# Redesigning an antibody against a Roseobacter ester cyclase

The target is an ester cyclase from Roseobacter, or possibly one domain of it. The binder is an antibody Fv, with its VH and VL chains each numbered sequentially.

Target sequence: MTSKNDTLRNWYATVWEAGELDEIPRFFVNQGGNSYSGGYALLPDFATATGELKEWLTILSTFVTGIRVNILHTIEEGDWISAMMEITCQRCDTGDHVTAYQQVSMRIVGGKIAESYPVFDFIRFFEQLGQLPPDTHALLLTGACLK

Starting design: VH: EVQLVESGGGLIQPGGSLRLSCAASGLTIRKNFMSWVRQAPGKGLEWVSVIYIKGNTNYADSVKGRFTISRDNSKNTLYLQMNSLRAEDTAVYYCARGNGYLDSWGQGTLVTVSS VL: DIQMTQSPSSLSASVGDRVTITCQASQDISGYLNWYQQKPGKAPKLLIYDASRLQTGVPSRFSGSGSGTDFTFTISSLQPEDIATYYCQQGDSNPLTFGQGTRLEIK

A model of the two together, with the target as the first chain:
């Protein structure tokens, strides 16, 4: 019997670490119009979600590689599991290490993801990629705008 | 599975030039970080150079300006062009997949620089 | 450059013993510390990457731990085929640097 924790860990290990993108549909329930709020999509519409996620992960692999997910802790309540994780990778152009943090809450039923709500630190991620200036988050907190 | 095969080592006089090759199978050179690491006889390991996935390169200070890492994607082959060779360049040269950590290694090719 | 110091330089142990090798970095390298095995006349082989992750196909008797500057490599029950020199290596920044090696012998 697959626990919620096992499903969550297998999800990141198979798709994000190993890059087995054709396995994405196997992790999700077959149906469900579940809302997605914030972060990048783990959508309830498997045809839309699996296609969009696969395309996005393919694009991501053009500028980062070696994604590793370190799950720091989990909290479970009913059908839900929440996890804090450290995500590391390397820039394809410099080999520099990139570290960003993610929170996710998932509703998992029968060992499959029914809904997922990730919140990922995109600003710190893109700062390290050189796509945003250093310390962008601090600048924005003063009320300044990027040009 | 993954195999890396170095060639091009040999005996050369100081000041000479040599080009090492690393033929890859079971991986695509263009899609990987690829590195050269050397080991002088009876000594430890020393990183030499890396070519990143995007084609940028980096070198150890001891070889910078003398060695050039490159690749030929149509032949799936990594190269190390070594110029102005010195006695201290004498080593077994390994090609390896990776940056940060090196998860596949060839068996190495010996380069000896002496009069 | 980040200097890597291994201890001990050599050791002798019996089959079945627990073997521990330590590695110290001259500055914080987070968890980007790797362990390699090199048998005489052979290329190095990656055993442990990123401090504690076991490479595919490596026996579970091998393990690693640590973060920051201090790292430990362990063989839980030494086997005859484990005769080798073991190297730590930091993967945090270029130039990648290796420890001086630990030569392991079986009594």

The site on the target centres on strand residues, including Arg68, Glu86, Thr88, Gln90 and His97, and a loop containing Cys92, Asp93 and Thr94. At the outset, VH covers that loop and neighbouring Gly95, while VL reaches His97, Arg68 and the helix residue Glu17.

Every structure and binding change here is a computer prediction, not a measurement.

## VH Tyr52Arg/Tyr101Trp

What happens when two VH tyrosines become arginine and tryptophan? Computed binding goes down sharply from the starting design. Tyr52, in CDR-H2, lies against target residues Asp93 to Gly95, and Tyr101, in CDR-H3, hydrogen-bonds to the target's Arg68. The candidate has no reliable placement, but a flexible, charged arginine may be a poor substitute for a ring lying on a loop.

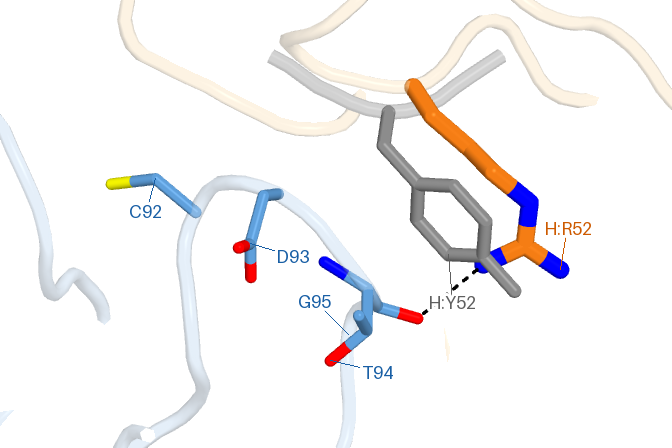
VH Tyr52Arg beside target Cys92 to Gly95, with the old side chain gray, the new one orange and the target's residues blue. The close-ups each come from a single predicted structure, whose polar contacts are dashed; the text goes by what most predictions agree on, which may be fewer bonds.

## VL Gly31Lys/Tyr32Phe

How does CDR-L1 take an added lysine and one less hydroxyl? Computed binding goes up, making this the best design so far. Gly31 has no stable contact, whereas Lys31 forms a salt bridge with target Glu86 and hydrogen-bonds to Thr88. Phe32 keeps the tyrosine's packing on target His97 and also reaches Thr88.

Elsewhere, VL Asp50 pairs with target Arg68, VH Tyr101 lets go of it, and VH Asn56 bonds to the backbone of target Asp93. The lysine's charge pairing is a plausible benefit, though the two replacements cannot be separated.

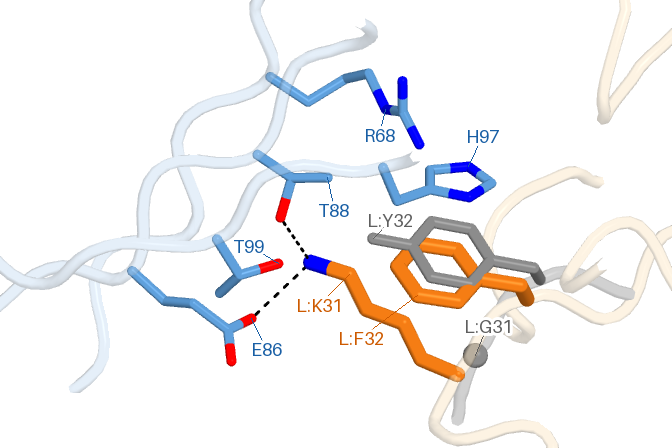
VL Gly31Lys/Tyr32Phe near target Glu86, Thr88 and His97.

## VH Phe33His/Tyr52Ile

What about histidine in CDR-H1 with isoleucine in CDR-H2? Computed binding goes down by a wide margin. In the best design so far, Phe33 rests on target Thr65, Gln90, Cys92 and Gly95, while Tyr52 covers the adjoining loop. The candidate's pose is uncertain, and either change could disturb this snug patch.

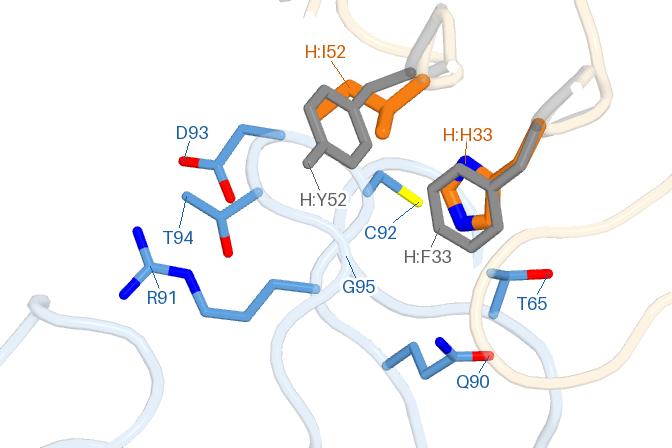
VH Phe33His/Tyr52Ile laid onto the earlier pose, near target Thr65 and Gln90 to Gly95.

## VH Asn56Gly with VL Asp50Leu

What follows from exchanging two polar residues for glycine and leucine? Computed binding goes up, and both replacements enter the best design so far. VH position 56, in CDR-H2, gives up its bond to target Asp93. In CDR-L2, Leu50 packs against target Arg68 in place of the aspartate's salt bridge, and framework VL Tyr49 gains a hydrogen bond to that arginine. VL Lys31 and Phe32 lose touch with target Thr88.

Arginine has a long hydrocarbon stem, and leucine may cover it without the cost of pulling a charge out of water. The glycine could contribute too.

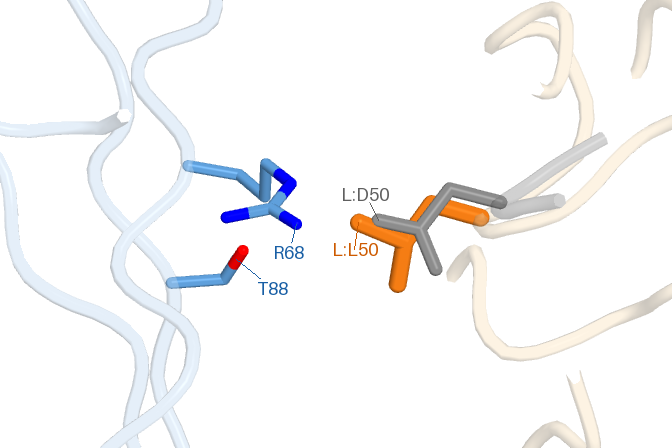
VL Asp50Leu with target Arg68 and Thr88.

## VH Gly100Arg with VL Phe32Glu

How do two new charges fare? Computed binding goes down steeply, with no dependable pose. VH Gly100, in CDR-H3, only grazes target Gln90, so arginine may lack room there. Glutamate at VL 32 also removes the ring that rests on target His97.

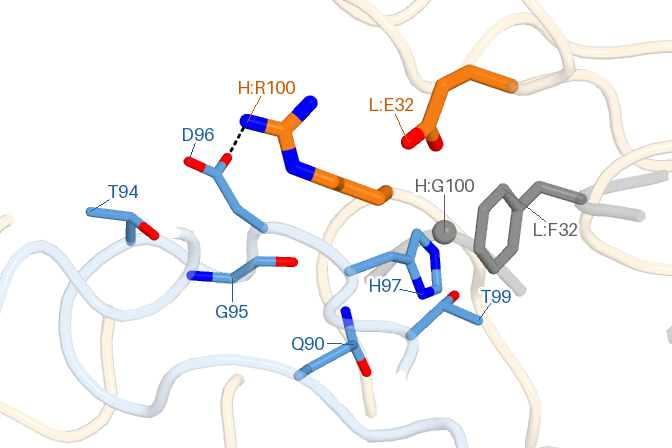
VH Gly100Arg and VL Phe32Glu near target Gln90, Gly95 and His97.

## VH Gly56Asn with VL Phe32Tyr

What if these two positions return to their starting residues? Computed binding goes far down relative to the best design so far. Yet VH Asn56 regains its bond to the backbone of target Asp93, and VL Tyr32 stays on His97 while adding a hydrogen bond to Thr99. The contacts do not explain the drop, and extra hydrogen bonds evidently guarantee nothing.

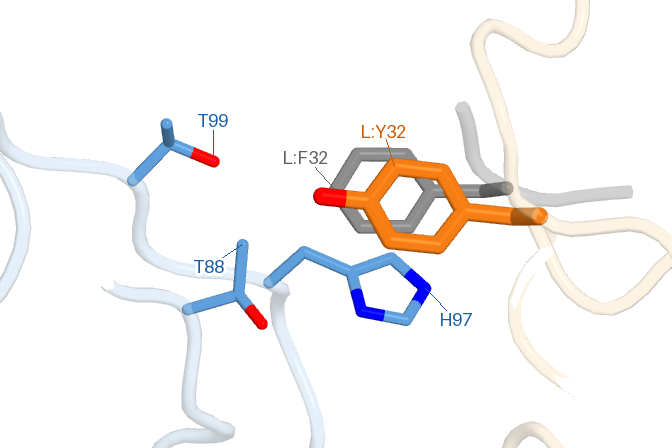
VL Phe32Tyr beside target Thr88, His97 and Thr99.

## VH Tyr52His with VL Gly91Thr

How does a smaller ring in VH combine with a threonine in CDR-L3? Computed binding goes down heavily, and the antibody finds no settled position. Histidine offers the target's loop less nonpolar surface than VH Tyr52 does. VL Gly91 bonds to target His97 through its backbone, an approach that a branched side chain might obstruct.

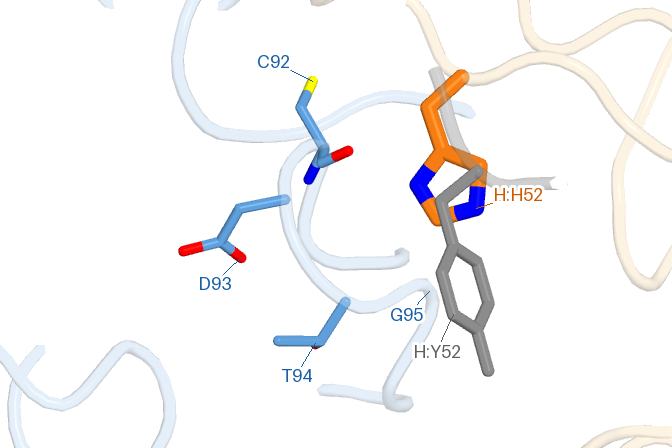
VH Tyr52His against target Cys92 to Gly95.

## VH Phe33His/Tyr52Phe

What does histidine at 33 do alongside phenylalanine at 52? Computed binding goes up, and this candidate becomes the best design so far. His33 keeps the packing on target Thr65 and Cys92, and adds hydrogen bonds to Gln90 and the backbone of Arg91. Phe52 still covers target Asp93 to Gly95, though without the tyrosine's bond to the Thr94 backbone. VH Asn99 also gains a bond to target Gln90.

His33 appeared earlier with Ile52, so that decline may reflect the missing ring at 52. Other positions have changed since, which leaves the comparison imperfect.

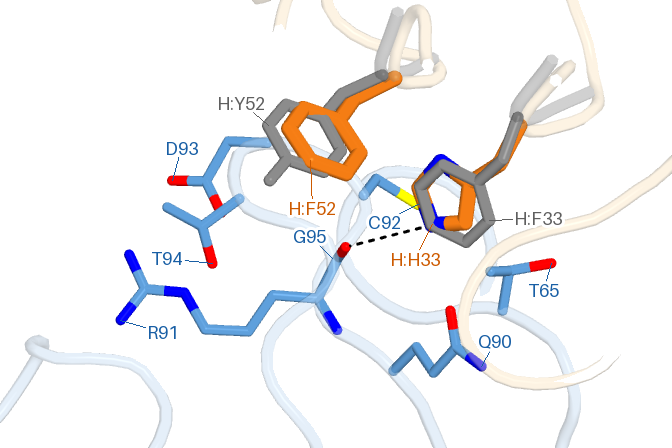
VH Phe33His/Tyr52Phe with target Thr65 and Gln90 to Gly95.

## VH His33Leu with VL Tyr49Asp

What comes of leucine in CDR-H1 and aspartate in the VL framework? Computed binding goes down markedly. VH Leu33 touches target Thr65 and Gln90 but cannot make the histidine's hydrogen bonds, and VH Asn99 loses bonds to Gln90 and Gly95. VL Asp49 trades the tyrosine's packing and hydrogen bond on target Arg68 for a salt bridge. That charge pair apparently fails to make up for what is lost.

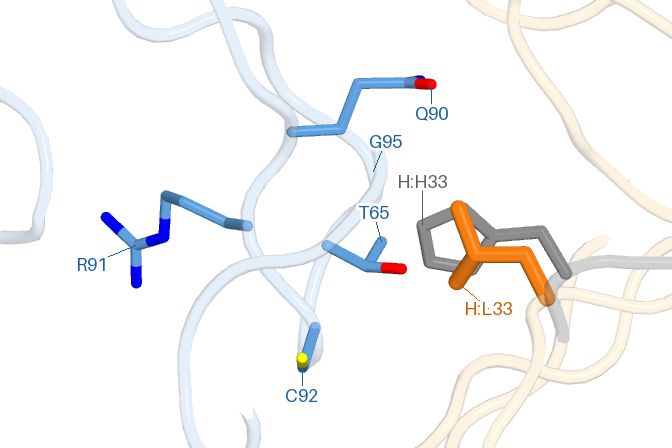
VH His33Leu near target Thr65, Gln90, Arg91 and Cys92.

## VH His33Tyr/Asn99Gln

What is the effect of enlarging two polar VH residues? Computed binding goes down a long way, leaving no trustworthy pose. His33 and Asn99, the latter in CDR-H3, both hydrogen-bond to target Gln90, and Asn99 also holds the Gly95 backbone. Such bonds depend on distance and angle, so longer side chains may overshoot.

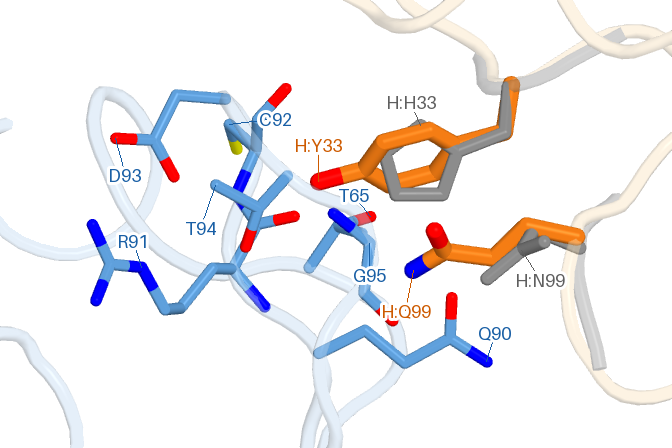
VH His33Tyr/Asn99Gln laid onto the earlier pose, near target Gln90 to Gly95.

## VL Phe32Gly/Leu50Tyr

What if VL loses a ring at one position and gains one at another? Computed binding goes down sharply. Glycine has no side chain to replace Phe32 on target His97, and tyrosine may be too bulky for the place of Leu50 beside Arg68. With the placement unresolved, both remain guesses.

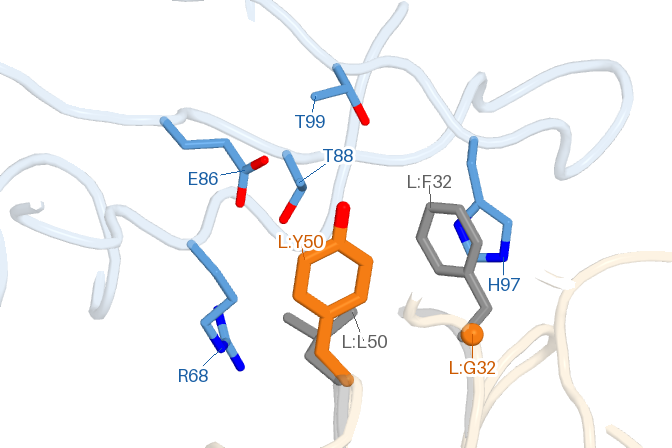
VL Phe32Gly/Leu50Tyr laid onto the earlier pose, near target Arg68, Thr88 and His97.

## VH Phe52Gly with VL Tyr49Ala

How does trimming an aromatic residue from each chain play out? Computed binding goes far down, and no convincing complex emerges. VH Phe52 covers the target's loop and VL Tyr49 holds its Arg68, so the candidate probably loses support at two separate patches.

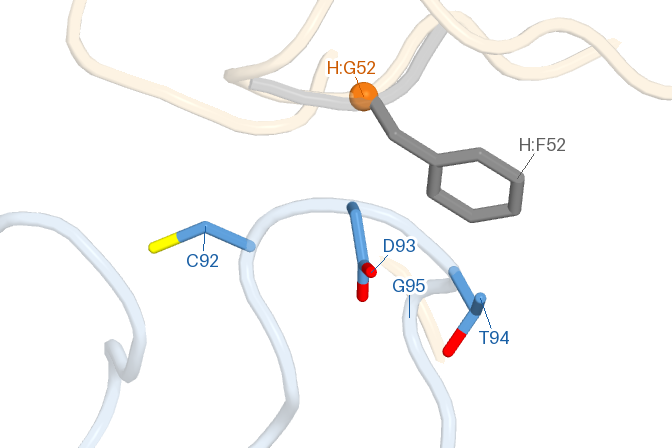
VH Phe52Gly laid onto the earlier pose, beside target Cys92 to Gly95.

## VH Gly100Asp with VL Phe32Tyr

What do an aspartate in CDR-H3 and a tyrosine in CDR-L1 bring? Computed binding goes down substantially. VH Asp100 presses against target Gln90 and His97 and hydrogen-bonds to the latter, while VL Tyr32 again bonds to Thr99. However, VH His33 and Asn99 each lose a bond to Gln90. Filling the space left by glycine may disrupt that network, although Tyr32 also featured in an earlier decline.

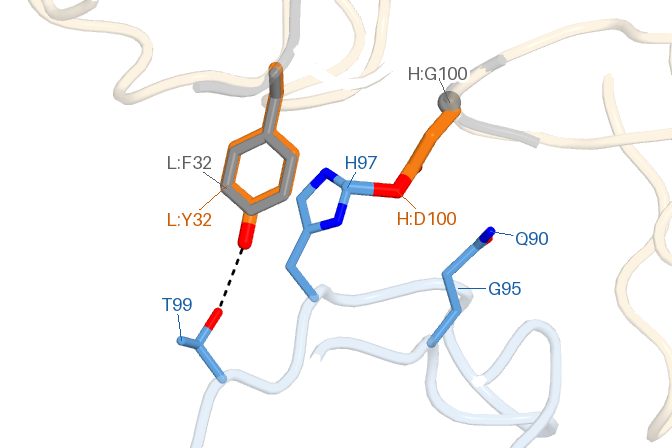
VH Gly100Asp and VL Phe32Tyr with target Gln90, His97 and Thr99.

## VL Arg53Asp/Asp92Tyr

What happens with a charge reversal in CDR-L2 and a tyrosine in CDR-L3? Computed binding goes down steeply, without a credible pose. Although Arg53 sits near the like-charged target Arg68, it packs against that residue, forms a salt bridge with Glu17 and bonds to the Val69 backbone. Aspartate is shorter and would likely repel Glu17. VL Asp92 only brushes target His97, so the tyrosine's role is unclear.

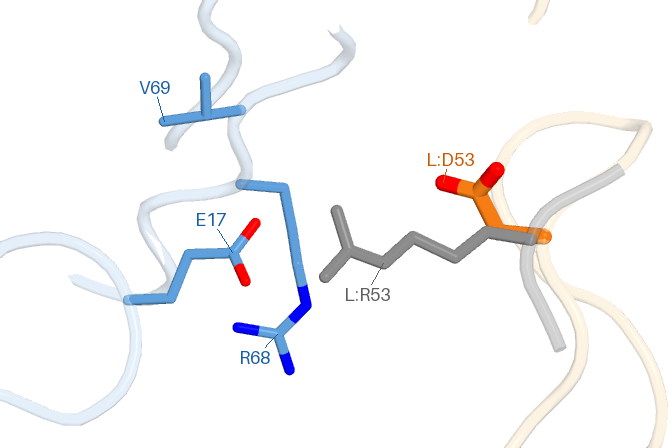
VL Arg53Asp near target Glu17, Arg68 and Val69.

## The resulting design

The best design overall carries VH Phe33His/Tyr52Phe/Asn56Gly and VL Gly31Lys/Tyr32Phe/Asp50Leu. Its computed binding is far above that of the start, and its interface is predicted with confidence.

Final design: VH: EVQLVESGGGLIQPGGSLRLSCAASGLTIRKNHMSWVRQAPGKGLEWVSVIFIKGGTNYADSVKGRFTISRDNSKNTLYLQMNSLRAEDTAVYYCARGNGYLDSWGQGTLVTVSS VL: DIQMTQSPSSLSASVGDRVTITCQASQDISKFLNWYQQKPGKAPKLLIYLASRLQTGVPSRFSGSGSGTDFTFTISSLQPEDIATYYCQQGDSNPLTFGQGTRLEIK

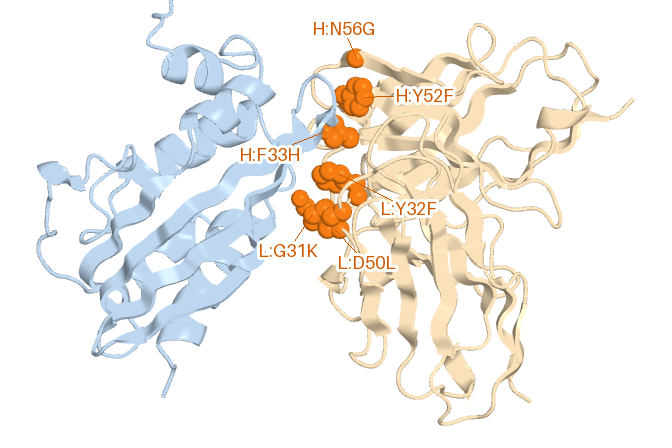
The whole final complex, with the target pale blue, the binder pale orange and side chains that differ from the start as orange spheres.

## What this target wants from a binder

Every candidate changes two positions, so these preferences are inferences. In VH, the predictions favor a six-membered aromatic ring at 52 over the target's loop, with compact hydrogen-bonding residues, His33 and Asn99, around target Gln90. VH Ile53 and Lys54, never varied, hold target Cys92 through backbone bonds.

In VL, they favor positive residues at 31 and 53, facing target Glu86 and Glu17. They also favor Phe32 on target His97, and Tyr49 with Leu50 against Arg68, where aspartate salt bridges show no advantage.

The predictions argue against stripping these aromatic rings, enlarging VH 33 and 99 together, reversing the charge at VL 53, or adding side chains at VH Gly100 and VL Gly91. Glycine at VH 56 and phenylalanine at VL 32 are preferred as a pair, even though their starting residues offer more hydrogen bonds.